The target is PhnN, a ribose 1,5-bisphosphate phosphokinase from Archaea, and the binder is a 67-residue miniprotein. The site spans a helix at the target's C-terminal end, neighboring strands and the loops between them.

Target sequence, possibly a single domain: MKGLLFLVVGNSGSGKDAIIEWACNRNPNVTHVKRFITRPSSVETEDFVSVKKEDFKKSDYFLWWESYDKLYGIGKDVIEGLKKGRNYIVNISRDALGDAKTKWPSSVTVEITAPISLIEERLSKRGREAEPEVQRRIERAKTAPNVNPDIVIDGSNSDVSIAGKALLNFIAKKAK

Starting binder: QVPFPAEFRVAVDLSDFTEEERAFFNRGNYRYFLRAAGEPIPPDDELNALTPEELQRRRRALVERAQ

A model of the two together, with the target as the first chain:
């Protein structure tokens, strides 16, 4: 019995991380994957493993991509767990969807959306990126290509539980 | 062209949603499919005023135009 890989895509500022966390806290049968990122960890609560860029070896990862001058990796333990029937959910770049589907064809795509004005507001307020990078992320949101998702969830409501419940119910139905 | 998701891939169980939560979810999907089809997206006050029946009619018309 093979596990399910839920690939979550959406623009920065769309609420992806909060929505995933909400659903995963309420379903012990889906593991939120920690990504490896070539970004210094300055916040203990961020859900990633910091890797120095010189230590990032693409062959160490099941899946990798580059975004905003950072390298991202998904550990090979995820593919091993999938083969054993474990279910995972992870944020990836839209640009990595093709590679991910090639490597795990039964993977499931979740797209989280939000209006551009809300994305601009959220990115400006969180302060994680310098102002030029904020502008790059806003422009990418305006020009993001269409994907063929299995579900679309609007992340614009301030009550995360609405999008969280939609995701939770979707995972529960798919992973039965 | 991306098909309207309520008809195609995996139906999401909305039985534990309030009417307001279902309306938000369904409006979000409609907004997405308008964008995917390259159609203008109405202002939020127009979208929020649609009844479920009006929204469903607009969704069906969009699917028909995309064929």

The target's helix offers I162, K165, A166, N169, F170 and K173. The strands contribute E111, T113, I151, V152 and D154, with N146 through D150 in a nearby loop. The binder meets this surface with its N-terminal loop and first helix.

All structures and binding effects here are model predictions, and experiments might show something different. Each trial mutates the current lead, the best design so far, and is compared with it.

## Trial 1: R9K, F25N, G28S, R31K

Binder R9 hydrogen-bonds to target N148. On the binder's first helix, F25 rests against A166, G28 grazes D154, and R31 forms a salt bridge with D154. What happens when all four change?

Prediction: The set is harmful, and no reliable binding pose emerges. Lysine keeps arginine's charge but offers fewer hydrogen bonds, and asparagine gives up a hydrophobic ring. Either could matter. The starting design remains the lead.

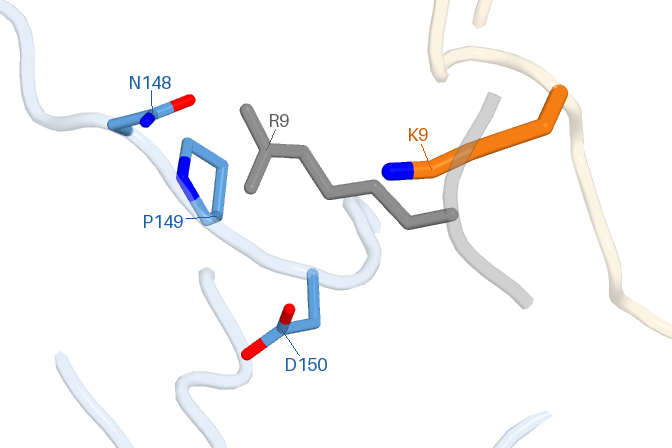
R9K near target N148, P149 and D150, with the old side chain gray, the new one orange and target residues blue. Only one of the repeated predictions is pictured each time, with dashes for its possible hydrogen bonds; the description keeps to bonds found in a majority of the models.

## Trial 2: V10F, A36R

V10, in the binder's loop, sits against target F170, while A36 hydrogen-bonds to N146 through its backbone. How do larger side chains fare?

Prediction: The pair is helpful and becomes the current lead. R36 lies against N146 and hydrogen-bonds to the V147 backbone, and binder V2 now contacts N148. F10 only brushes V152. Arginine's reach toward the target loop is a plausible explanation, though neither mutation is tested alone.

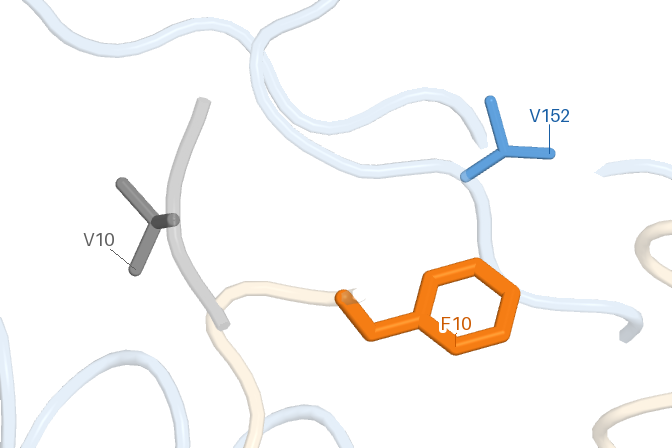
V10F beside target V152.

## Trial 3: F17M, F24E

Binder F17 covers target K165 and A166, and F24 nestles against D154, N157 and I162. Can methionine and glutamate stand in for these rings?

Prediction: Together they are very harmful, leaving the binder without a dependable pose. Both broad packing surfaces are gone, and E24 would put a negative charge near D154.

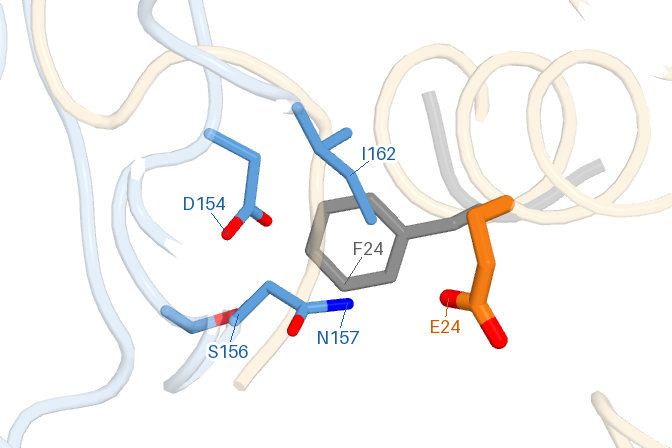
F24E with target D154, S156, N157 and I162.

## Trial 4: F10V, V12F, R31H, Y32M

Binder F10 skims target V152, V12 fits among I151, A166 and F170, and R31 pairs with D154. Y32 hydrogen-bonds to E111 and lies across T113 and V152. What does this reshuffle do?

Prediction: It does great harm, and the binder's placement becomes uncertain. Phenylalanine may crowd the space around position 12, histidine is short and mostly uncharged, and methionine lacks tyrosine's hydroxyl. The blame cannot be divided.

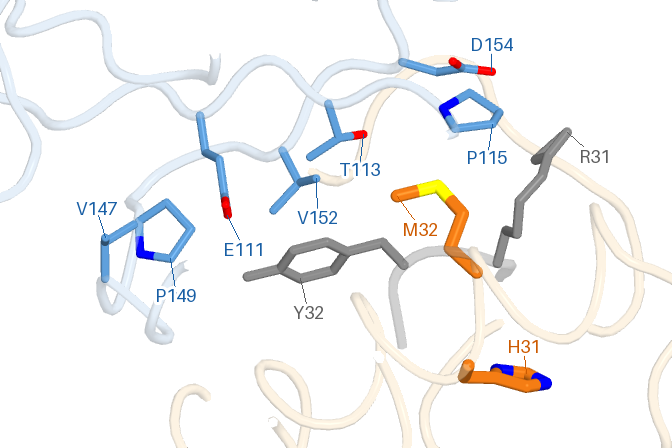
Y32M and R31H near target E111, T113, V152 and D154.

## Trial 5: F10L, F25S

Binder F10 has only glancing contact with target V152, while F25 leans on A166. Will smaller residues serve?

Prediction: The swap is strongly harmful, with no trustworthy pose. F25S is the likelier cause, since it removes a packing ring, whereas F10L changes a residue that hardly touches the target.

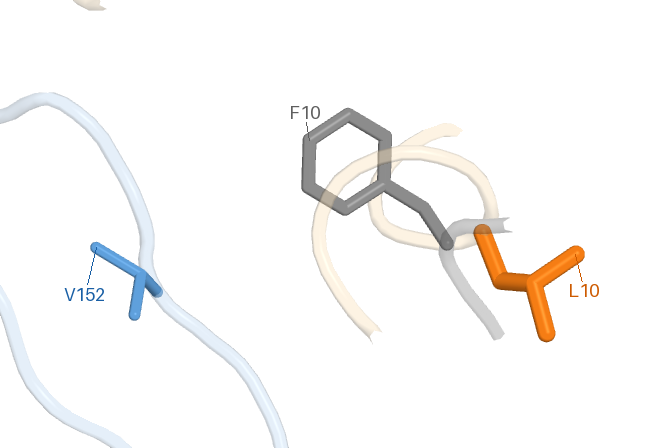
F10L next to target V152.

## Trial 6: E21D, F24V

Binder E21 lies along target I162 and makes a salt bridge with K165. One helical turn away, F24 contacts D154, N157 and I162. What if both shrink while keeping their general chemistry?

Prediction: Shortening them is very harmful, and no convincing complex forms. Aspartate may fall short of K165, and valine would cover less surface. Both are also relatively poor helix formers.

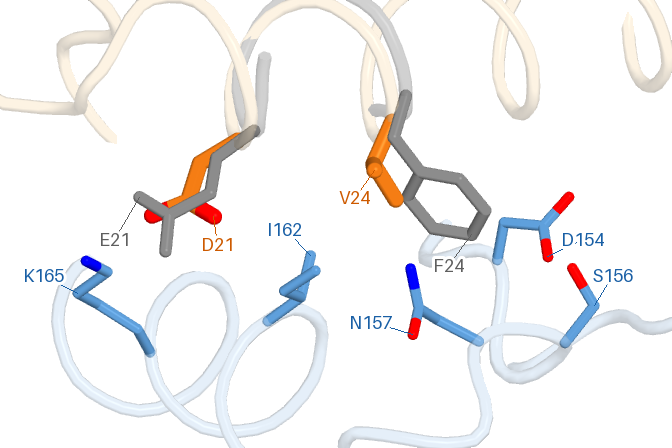
F24V and E21D facing target D154, N157, I162 and K165.

## Trial 7: D16L, R35L

Binder D16 hydrogen-bonds to target N169 and, through its backbone, to K165. R35 lightly touches E111, T113 and N146. Does leucine suit these positions?

Prediction: The two leucines prove highly harmful, and the pose is no longer well defined. A leucine side chain cannot hydrogen-bond, so it probably suits these polar surroundings poorly.

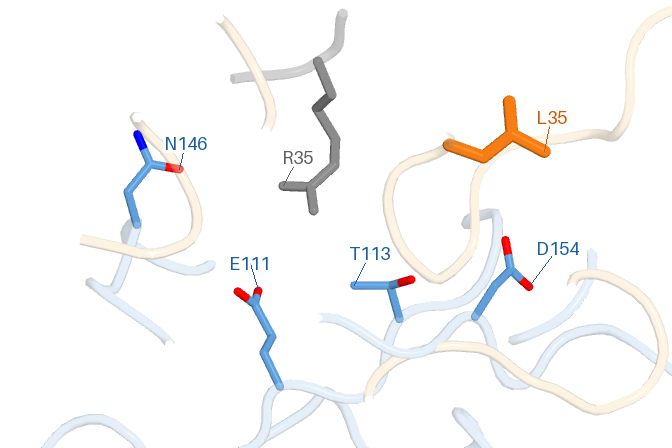
R35L near target E111, T113, N146 and D154.

## Trial 8: V2I, F17I, F25Y, R36N

Binder V2 rests on target N146, V147 and N148, and R36 grips the same loop. F17 and F25 both meet A166, with F17 also covering K165. How does the interface take these substitutions?

Prediction: The combination is severely harmful, yielding no credible pose. Isoleucine lacks F17's flat face, tyrosine adds a hydroxyl to accommodate, and asparagine has less reach than arginine. No single culprit is established.

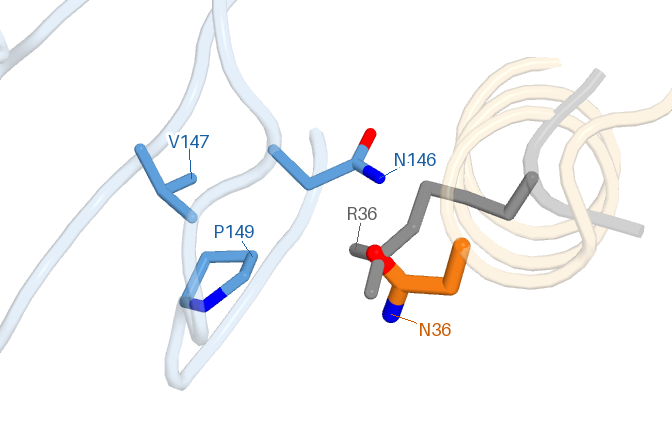
R36N with target N146, V147 and P149.

## Trial 9: E21K, R36E

Binder E21 pairs with target K165, and R36 hydrogen-bonds to the V147 backbone. What follows from reversing both charges?

Prediction: A large harmful effect follows, with no settled pose. K21 would face another positive charge, and E36 cannot donate arginine's side-chain hydrogen bond.

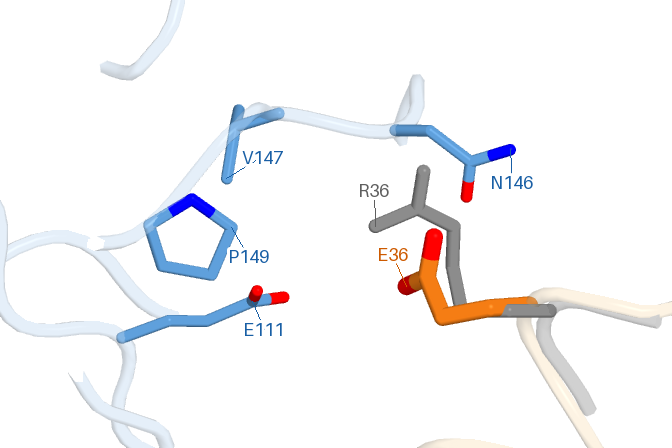
E21K's companion mutation, R36E, near target E111, N146, V147 and P149.

## Trial 10: E21I

Binder E21 combines packing against target I162 with a salt bridge to K165. What does a purely hydrophobic side chain do here?

Prediction: This mutation alone is very harmful, and the binder cannot be placed with confidence. Together with the aspartate and lysine variants, it suggests that position 21 needs both glutamate's charge and its length.

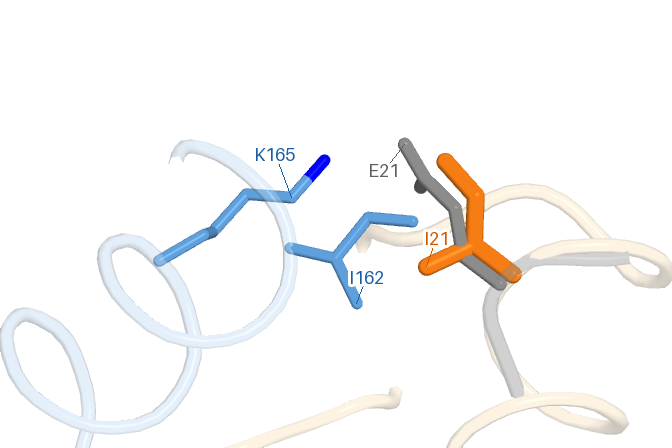
E21I beside target I162 and K165.

## Trial 11: F17K

The ring of binder F17 lies over target K165 and A166. Can lysine's long chain take its place?

Prediction: F17K is strongly harmful by itself, leaving no reliable pose. It puts a positive charge beside K165 and removes the ring. The methionine and isoleucine variants hint that the ring matters, though both came with other mutations.

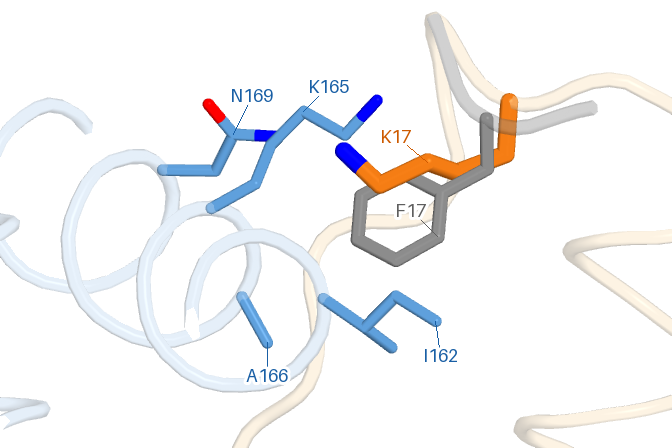
F17K among target I162, K165, A166 and N169.

## Trial 12: R22K

R22, on the binder's first helix, makes no consistent contact with the target. Does exchanging one positive residue for another matter?

Prediction: The exchange is helpful and joins the current lead. K22 makes no lasting contact either. Elsewhere, binder F10 gains a backbone-to-backbone hydrogen bond with target V152 and F25 reaches I162, while V12 loses I151 and D13 loses its bond to N169. The effect seems indirect, and the contacts do not clearly explain it.

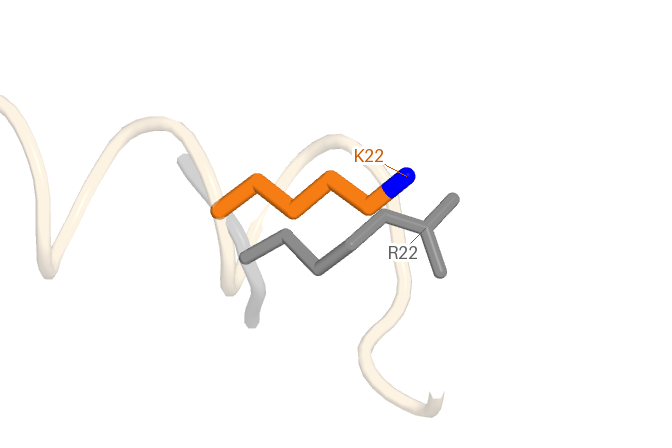
R22K, with no target residue close enough to draw.

## Trial 13: A6K, F10E, N29T, L50M

Binder F10 now sits against target P149, I151 and V152, with its backbone bonded to V152. A6, N29 and L50 have no persistent target contacts. What comes of changing all four?

Prediction: The group is helpful and gives a new lead with a shifted pose. E10 hydrogen-bonds through its backbone to target K173, and binder F8 settles onto P149, D150 and I151. T29 grazes V152, while K6 and M50 make no steady contact. Binder F25 loses I162, and R31 loses a contact with P115. F8 appears to take over F10's packing role, but no one mutation can be credited.

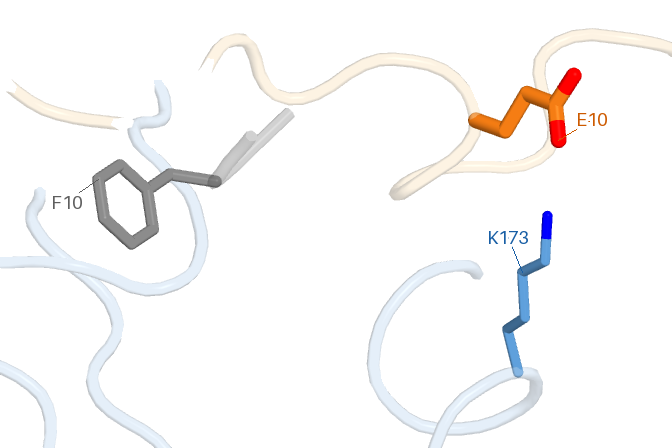
F10E next to target K173.

## Trial 14: F17L, F24N

Binder F17 still covers target K165 and A166, and F24 still meets D154, N157 and I162. How do leucine and asparagine compare?

Prediction: They are very harmful, and no clear pose survives. Asparagine might seem a match for D154 and N157, but like glutamate and valine it lacks the ring that probably spans this patch.

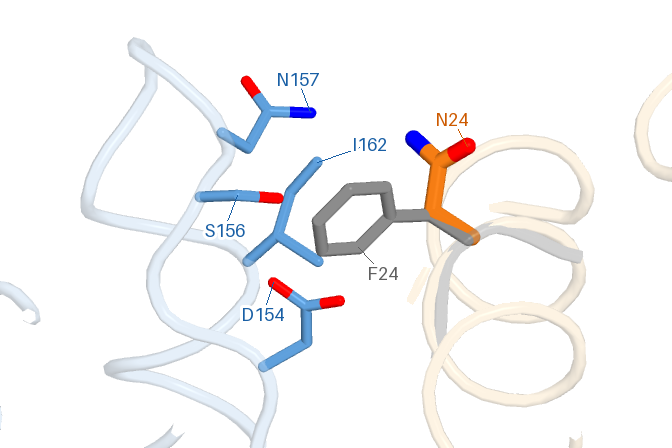
F24N with target D154, S156, N157 and I162.

## Trial 15: V2A, E10D, A11H, G28K

Binder V2 touches the target's N146 to N148 loop, E10's backbone bonds to K173, A11 sits against F170, and G28 skims D154. What is the effect of trimming the first two and enlarging the others?

Prediction: The result is highly harmful, with no dependable placement. Histidine and lysine may crowd close-fitting positions, and alanine offers less packing than valine, but their effects cannot be separated.

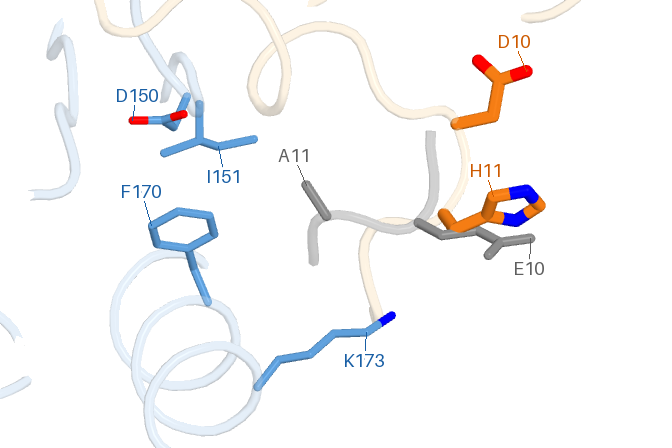
A11H and E10D near target D150, I151, F170 and K173.

## What the predictions favor

The best design comes from trial 13. It carries A6K, V10E, R22K, N29T, A36R and L50M relative to the start, and is predicted to be far better, with a confidently modelled interface.

Final binder: QVPFPKEFREAVDLSDFTEEEKAFFNRGTYRYFLRRAGEPIPPDDELNAMTPEELQRRRRALVERAQ

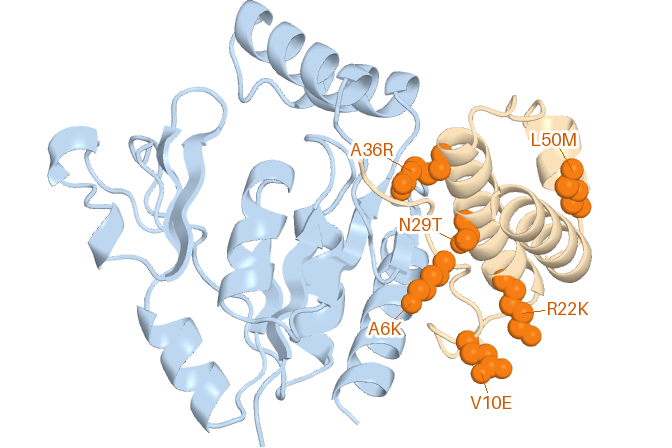
The final complex, with the target pale blue, the binder pale orange and side chains that differ from the start as orange spheres.

The clearest predicted preferences are along the target's helix: phenylalanine at binder position 17 over K165 and A166, and glutamate at 21 to meet I162 and K165. Single mutations support both. Evidence from combined mutations also favors phenylalanines at 24 and 25, compact A11 and V12 against F170, and D16 bonding to N169.

Across the strands and loop, the models favor R31 opposite target D154, Y32 bonding to E111, and R36 reaching the V147 backbone, with V2 and F8 providing packing. Position 10 is more adaptable, holding valine, phenylalanine and glutamate in successive leads.

The predictions argue against replacing the aromatic rings at 17, 24, 25 and 32, shortening or reversing salt-bridge partners, putting leucine at polar contacts, and adding bulk where small residues fit closely.